# A nanobody against the β-sheet of Cas2

The surface this nanobody covers on the bacterial CRISPR-associated endoribonuclease Cas2 is built mainly from β-strands. Aliphatic and aromatic side chains lie among polar and charged ones, with loops alongside.

Target sequence: MYVLVVYDVAVKRIDKIRKLLKRQLNWVQNSVFEGELTSAGFEAMKKAISRVIKKDEDSVLIYKIKDEKWVNKTVIGLEKADTKNFL

Starting nanobody: DVQLQESGGGSVQAGGSLTLSCTASGLDTSYLITGWYRQAPGKERELIATIILGDLTIYKDSVQGRFIITRDNTGDNTKSTVTLQMNRLKPEDTAVYYCNTYEIGKRRDTWGQGTRVTVSS

Predicted complex (target, then binder):
């Protein structure tokens, strides 16, 4: 599966999140990674993110891309209520 | 490959507004990340605003609440126009502004030529 990961994480945790994402994904720009994952790799990444972030402060969004279409969005942490710009 | 055309910019007094525009053209512009960077004299280029899938926006703290990034794609997805509305401009916003488009999955980006913005006190 191909994923795009976007994060909004407190400064003190940024280095940890960047390091864990770099293991499996490619850096695109500040707060954005992308790349190919196996199903096992995806589950392992979600667990690693959950151990690093503070769920009442941080937000991690994972978009699954299939056949060049956005087919799924997974949120870890805050729903980003202030992301009402999604529309 | 994506082709870019930037427009906008110029000189304005502090408190004023400017609008920058970046149009990406290509076979499929629906999977682009578009960001605005700026570089002040003697400073490193910095990312200040970006728009990604589902029109999710991310802003650097120094521009949050003053700058608004929006995107308009043609129905056939051959063009994507991203606009940066810059409000309540400060002399510190003086820089060359660059549009960057990134093709998700292709790991390829394209830079605009740069647009000068000058804010006088």
């Amino acid at each position: 599966m191909y994923v795009l990961v976007v994060y909004d994480v407190a400064v003190k945790r940024i280095d940890k999140i960047r390091k864990l994402l770099k293991r499996q994904l490619n850096w695109v720009q500040n707060s954005v990674f992308e790349g190919e994952l196996t199903s096992a790799g995806f589950e392992a990444m979600k667990k690693a993110i959950s151990r690093v972030i503070k769920k009442d402060e941080d937000s991690v969004l994972i978009y699954k891309i299939k056949d060049e279409k956005w087919v799924n969005k997974t949120v870890i942490g805050l729903e980003k209520a202030d992301t009402k710009n999604f529309l | 490959d994506v082709q870019l055309q930037e427009s906008g910019g110029g000189s304005v007094q502090a408190g004023g507004s400017l609008t920058l525009s970046c149009t990406a053209s290509g076979l499929d512009t629906s999977y682009l990340i578009t960001g605005w960077y700026r570089q002040a004299p003697g400073k490193e280029r910095e990312l200040i605003a970006t728009i990604i899938l589902g029109d999710l926006t991310i802003y650097k703290d120094s521009v949050q609440g003053r700058f608004i990034i929006t995107r308009d794609n043609t129905g056939d997805n051959t063009k994507s126009t991203v606009t940066l509305q810059m409000n309540r401009l400060k002399p510190e916003d003086t820089a060359v502004y660059y549009c960057n488009t990134y093709e998700i999955g292709k790991r390829r980006d394209t830079w605009g030529q740069g647009t000068r913005v000058t804010v006088s006190s």

Numbering is sequential along each chain and follows no antibody scheme. All structures and binding outcomes here are computed predictions, with no measurements behind them. Each mutant is made from the best design so far, the incumbent, and edits always refer to the binder.

## CDR2 and the target's strands

Within the binder, the Leu53Ile/Tyr102Val change decreases predicted affinity. In the incumbent, Leu53 rests against target Leu4 and Tyr63, while Tyr102 in CDR3 meets target Val28 and hydrogen-bonds to Glu34. A valine side chain cannot make that bond, but the mutant yields no reliable pose, and neither edit can be singled out.

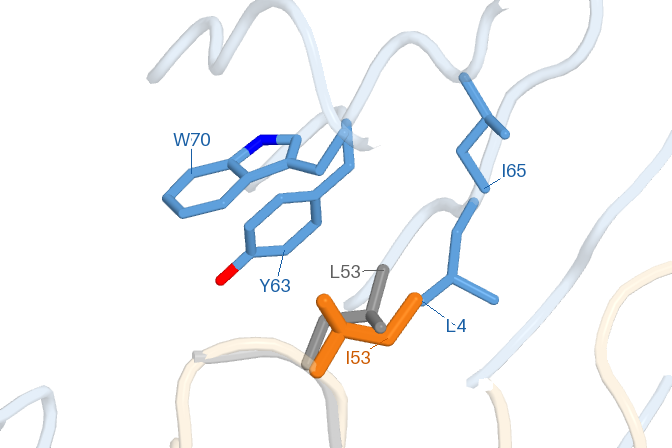
Leu53Ile laid onto the earlier pose, with the old side chain gray, the new one orange, and target Leu4, Tyr63, Ile65 and Trp70 blue. Here and below, any dashes link polar atoms that lie close in one sampled model; the discussion ignores those that don't recur across predictions.

Once Ile58Leu is introduced, the binder is predicted to hold the target more tightly. Isoleucine only grazes target Val6, whereas leucine settles against Val6 and Leu87, and binder Leu53 gains contact with target Trp70. Moving the branch one carbon outward probably suits this hydrophobic patch. This mutant becomes the incumbent.

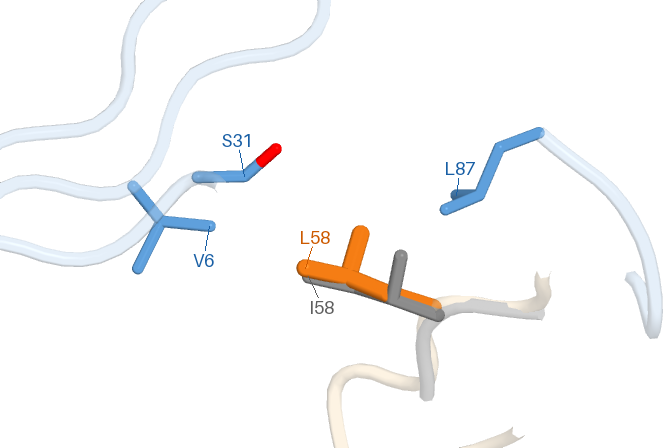
Ile58Leu beside target Val6, Ser31 and Leu87.

## The rim of the interface

Given Tyr31Arg/Tyr59Ile, the mutant is expected to fall short of the incumbent. Tyr31 in CDR1 lies against target Glu68 and Lys69 and hydrogen-bonds to the Glu68 backbone. Arginine, despite its complementary charge, keeps only the packing with Glu68. Binder position 59 stays peripheral, and new contacts from Leu56 to target Leu61 and Tyr63 apparently do not compensate.

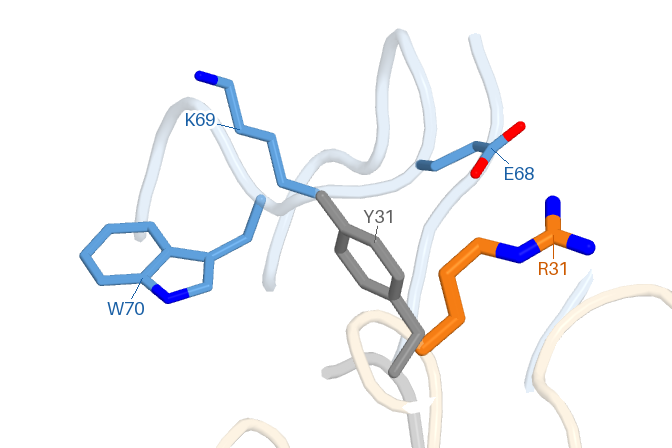
Tyr31Arg beside target Glu68, Lys69 and Trp70.

The bottom line on Asp55Leu/Lys106Arg is poorer predicted binding. Asp55 only brushes target Asp82, and Lys106 has no lasting partner, nor does either replacement. Binder Leu53 loses its hold on target Leu4 and Tyr63, so the cost may be indirect, through the seating of CDR2.

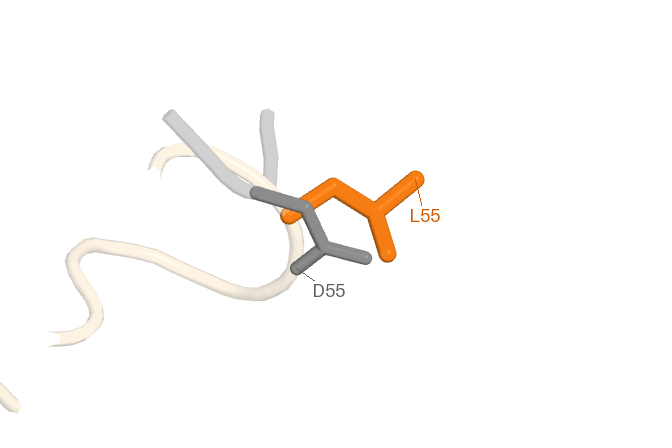
Asp55Leu, with no target residue near enough to be drawn.

## Hydrogen bonds and packing across the CDRs

With Thr50His, the prediction is much worse binding. Thr50 sits against target Gln29 and hydrogen-bonds to it, while the mutant cannot be placed with confidence. Histidine can also form hydrogen bonds, so its bulk or geometry is the likelier problem.

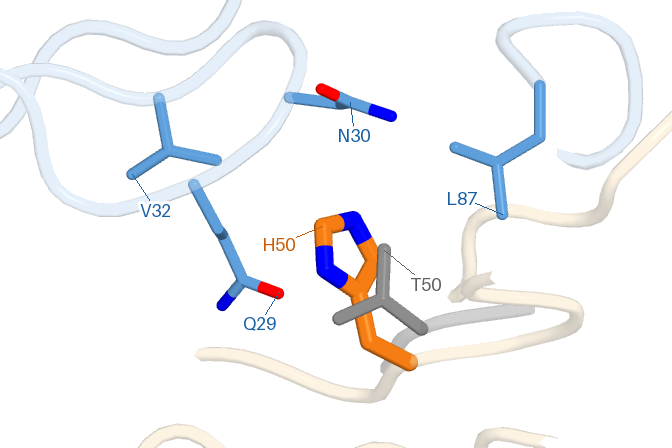
Thr50His among target Gln29, Asn30, Val32 and Leu87.

Thr57Leu/Leu58Ile/Gly105Ala/Arg107Asn is flagged in the predictions as far looser than the incumbent. Thr57 has little contact to lose, but Leu58 engages target Val6 and Leu87, the Gly105 backbone bonds to target Glu34, and Arg107 bonds to target Asn26. No dependable pose emerges. Undoing the earlier gain at position 58 plausibly contributes.

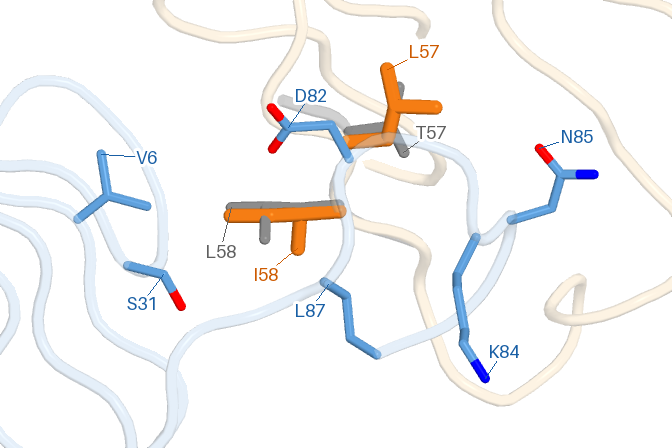
Leu58Ile and Thr57Leu laid onto the earlier pose, near target Val6, Lys84 and Leu87.

The Tyr31Gln change sharply decreases the binder's computed affinity. It removes the ring that lies against target Glu68 and Lys69, and no convincing complex results. Glutamine can still donate a hydrogen bond, which suggests that this ability alone is insufficient here.

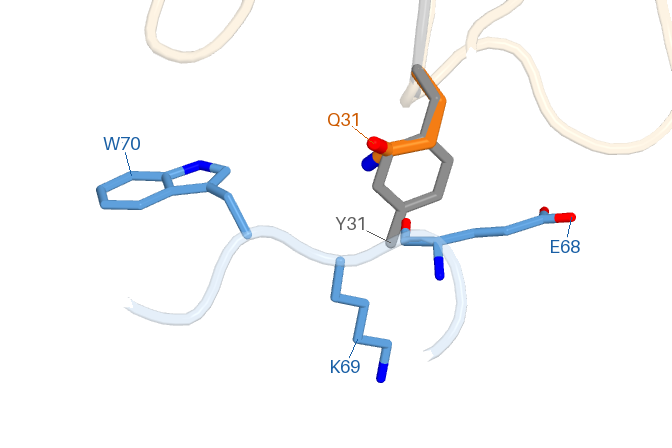
Tyr31Gln laid onto the earlier pose, beside target Glu68, Lys69 and Trp70.

With Leu53Val/Tyr102Gly/Ile104Pro/Lys106Leu in place, the binder is modelled to bind far more loosely. Ile104 and Lys106 make little or no contact, but Leu53 covers target Leu4, Tyr63 and Trp70, and Tyr102 engages target Val28 and Glu34. Shrinking both probably costs packing, and glycine and proline may reshape CDR3, though the pose is too uncertain to tell.

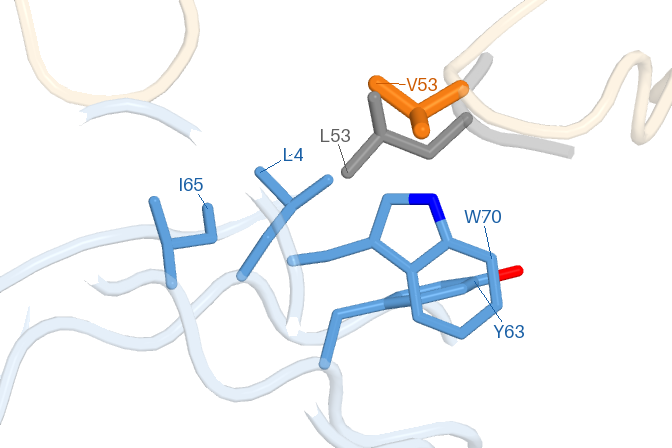
Leu53Val laid onto the earlier pose, facing target Leu4, Tyr63, Ile65 and Trp70.

Given Tyr31Trp, the mutant is expected to roughly equal the incumbent. Tryptophan keeps the bond to the target Glu68 backbone and extends the packing from Glu68 and Lys69 to Ile65 and Trp70. A wider footprint need not improve a design, and the incumbent stays.

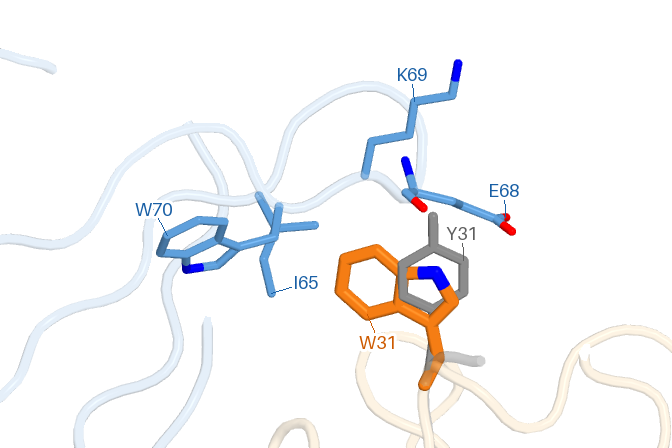
Tyr31Trp against target Ile65, Glu68, Lys69 and Trp70.

## Around the CDR2 turn

The verdict on Gly54Tyr/Leu56Glu/Gly105Asn/Arg107His is much poorer predicted binding. The edits put a charge where Leu56 meets target Val6 and alter the CDR3 residues bonded to target Glu34 and Asn26. Gly54 has no steady partner, although glycine can permit backbone shapes that other residues resist. Without a trustworthy pose, the cause remains open.

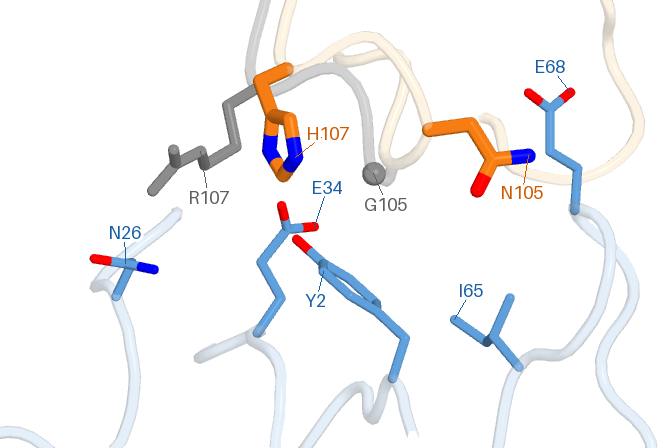
Arg107His and Gly105Asn laid onto the earlier pose, near target Tyr2, Asn26 and Glu34.

For Tyr31Ala/Leu56Arg, the prediction is far better binding. Ala31 gives up the ring's packing and forms a main-chain hydrogen bond with the backbone of target Glu68, which binder Thr29 and Ser30 now also engage. Arg56 trades target Val6 for Leu61 and bonds to the Ala81 backbone.

A smaller residue may let CDR1 approach more closely, while arginine offers a hydrocarbon stem for packing and a polar tip for bonding. The credit cannot be divided, and both edits enter the new incumbent.

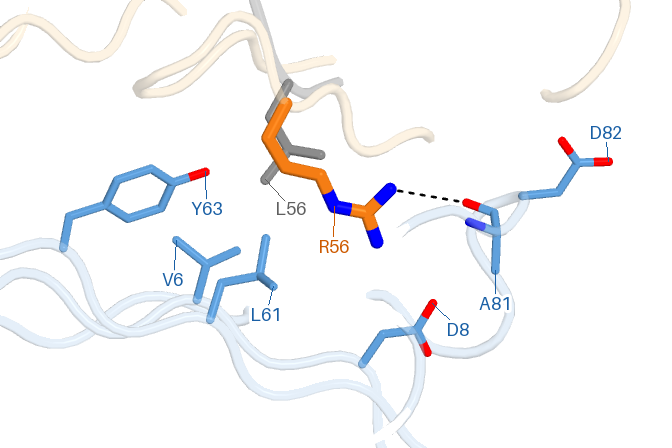
Leu56Arg among target Val6, Asp8, Leu61, Tyr63, Ala81 and Asp82.

Arg56Ser/Ile104Ser comes out of the predictions as much looser than the incumbent. Serine is probably too short to replace Arg56 at target Leu61 and Ala81, and too small and polar to replace Ile104, which now rests on target Leu4. There is no reliable structure to check either idea.

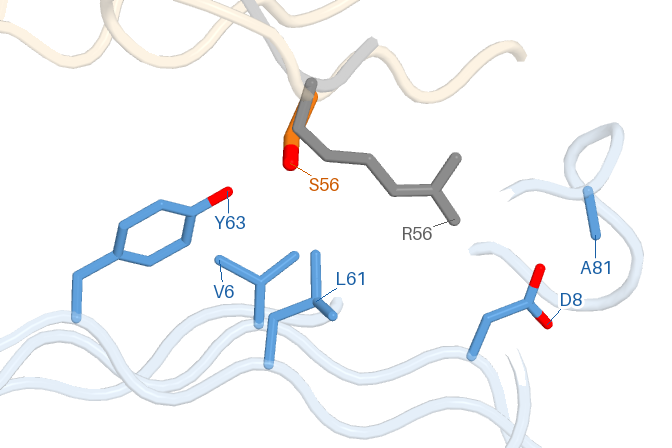
Arg56Ser laid onto the earlier pose, near target Val6, Leu61 and Ala81.

## The target's loops and the strands between them

Within the binder, Ser30Tyr/Tyr59Trp lowers predicted affinity. Ser30 bonds to the target Glu68 backbone and the Tyr59 backbone to target Thr83, but their larger replacements only skim the surface. Binder Asp55 gains a hydrogen bond to target Tyr63 and a salt bridge to Lys73, yet binder Thr50, Leu53 and Arg56 all lose interactions. The added bulk may unsettle the fit.

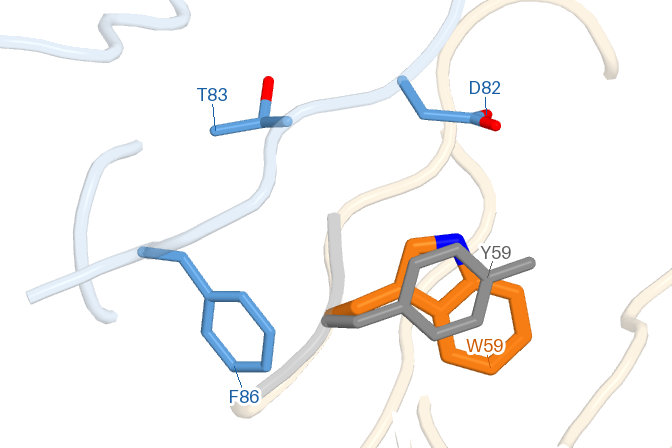
Tyr59Trp beside target Asp82, Thr83 and Phe86.

Once Ile52Tyr is introduced, the binder is expected to bind much more loosely. Ile52 nestles against target Val6, whereas the mutant finds no well-defined placement. A large ring with a hydroxyl probably fits this nonpolar spot poorly.

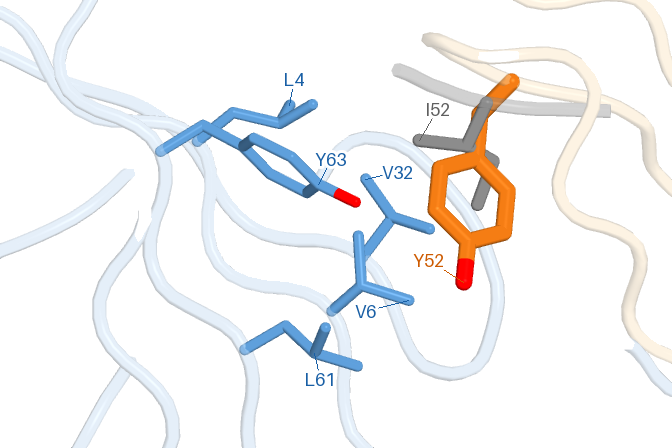
Ile52Tyr among target Leu4, Val6, Val32, Leu61 and Tyr63.

Given Leu58Ile, the mutant is expected to fall far short of the incumbent. Packing moves from target Thr83 and Phe86 to Phe86 and Leu87, and framework Leu47 loses target Phe86. In CDR1, Ser30 loses its bonds to target Glu68, and binder Asp28 comes near that like charge. Branching alone thus seems to affect how the whole nanobody sits.

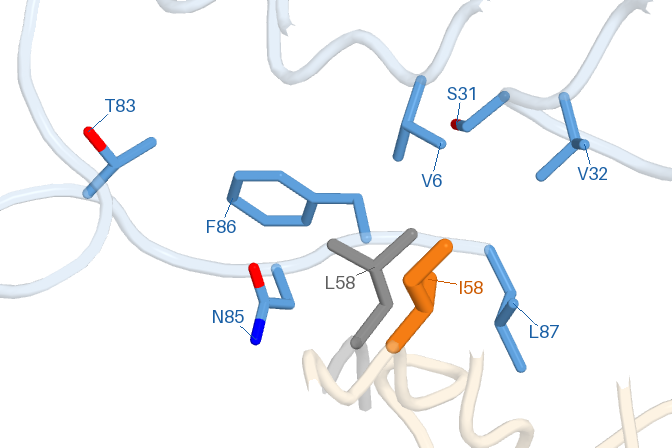
Leu58Ile near target Val6, Thr83, Phe86 and Leu87.

The bottom line on Asp28His/Ile52Phe/Arg56Tyr/Gly105Glu is much poorer computed binding. His28 stays marginal, Phe52 adds target Val32, and Glu105 adds target Tyr2. Tyr56 gains target Val6 and Lys80 but lacks the bond to Ala81. The pose shifts, separating binder Ser30 from target Glu68 and binder Leu47 from target Phe86. Local gains may come at the expense of the overall fit.

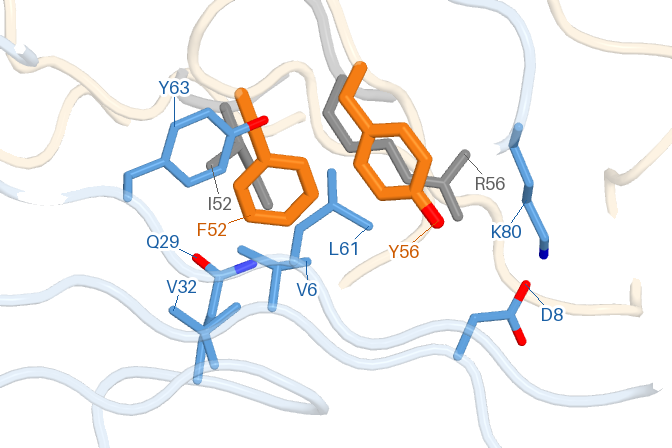
Arg56Tyr and Ile52Phe near target Val6, Val32, Leu61 and Lys80.

With Leu53Phe/Thr57Pro, the prediction is far worse binding. Phe53 adds target Ile65 to leucine's partners but lacks its backbone bond to target Tyr63, and Pro57 loses a faint contact with target Thr83. Binder Thr29 and Ser30 also lose their bonds to the target Glu68 backbone. Either the larger ring or proline's rigidity could be responsible.

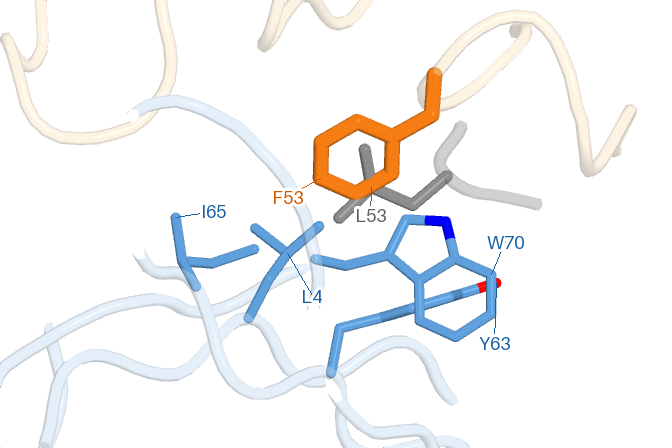
Leu53Phe against target Leu4, Tyr63, Ile65 and Trp70.

## CDR3 and CDR1 at the target's glutamates

Tyr102Arg/Ile104Val is flagged as much looser than the incumbent in the modelling. Arg102 keeps target Val28 and replaces the hydrogen bond to Glu34 with a salt bridge, while Val104 reaches target Tyr2 as well as Leu4. However, binder Ser30, Leu53 and Arg56 lose hydrogen bonds to target Glu68, Tyr63 and Ala81, respectively. The new charge pair apparently cannot offset this.

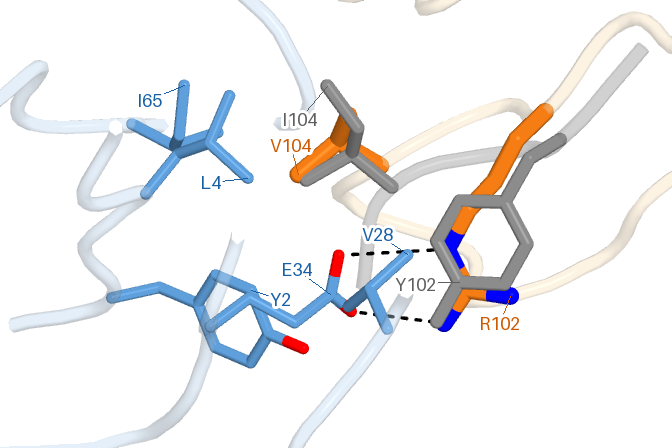
Ile104Val and Tyr102Arg near target Tyr2, Leu4, Val28 and Glu34.

The Asp28Ser/Ala31Leu/Ile104Val/Lys106Tyr change increases the binder's predicted affinity. Leu31 exchanges alanine's main-chain bond for packing against target Ile65 and Glu68. Ser28 stays marginal but removes a negative charge near that glutamate. Val104 no longer rests on target Leu4, and Tyr106 has no steady partner.

Binder Thr29 and Ser30 give up bonds to the target Glu68 backbone, with Ser30 now bonding to its side chain, and binder Ile52 and Asp55 gain contacts with target Tyr63. Better packing and less repulsion are plausible reasons, though no edit is isolated. All four are carried forward.

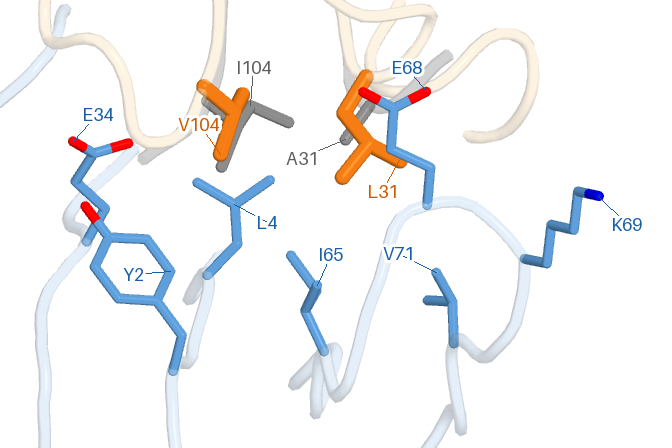
Ala31Leu and Ile104Val near target Tyr2, Leu4, Glu34, Ile65 and Glu68.

## The interface as a whole

The best design overall carries Asp28Ser/Tyr31Leu/Leu56Arg/Ile58Leu/Ile104Val/Lys106Tyr. It is predicted to bind far better than the starting nanobody, and its interface is modelled with confidence.

Final nanobody: DVQLQESGGGSVQAGGSLTLSCTASGLSTSLLITGWYRQAPGKERELIATIILGDRTLYKDSVQGRFIITRDNTGDNTKSTVTLQMNRLKPEDTAVYYCNTYEVGYRRDTWGQGTRVTVSS

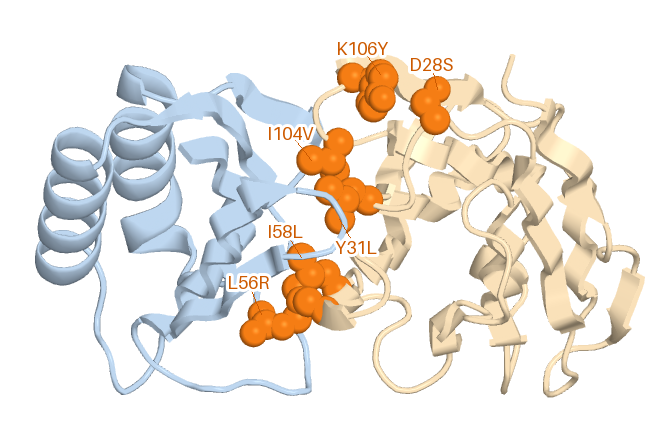
The final complex, with the target pale blue, the binder pale orange, and side chains that differ from the start as orange spheres.

The predictions favor an aliphatic core in CDR2: Ile52 on target Val6 and Tyr63, Leu53 on target Leu4 and Tyr63, and Leu58 on target Val6, Thr83 and Phe86. Leucine over isoleucine at position 58 is the best-supported choice, having been tested alone in both directions. Binder Ile33 and Leu47 extend the packing to target Leu4 and Phe86.

Polar contacts surround this core. The favored design keeps a small Thr50 for target Gln29, Tyr102 for target Val28 and Glu34, and the charges of Asp55 and Arg107 for target Lys73 and Glu34, respectively. Framework Gln64 and the Tyr59 backbone hold target Thr83. A long arginine at binder position 56 reaches target Leu61, although its benefit is seen only alongside another edit. Position 31 accommodates nonpolar or aromatic side chains of varied size, while its CDR1 neighbors hydrogen-bond to target Glu68.

The predictions disfavor glutamine at binder position 31, histidine at 50, tyrosine at 52 and isoleucine at 58. Every mutant that replaces Leu53, Tyr102 or Gly105 also fares worse, though always with other edits present. More generally, they argue against gaining a local contact at the price of the hydrogen bonds and packing that seat CDR1 and CDR2 on the target.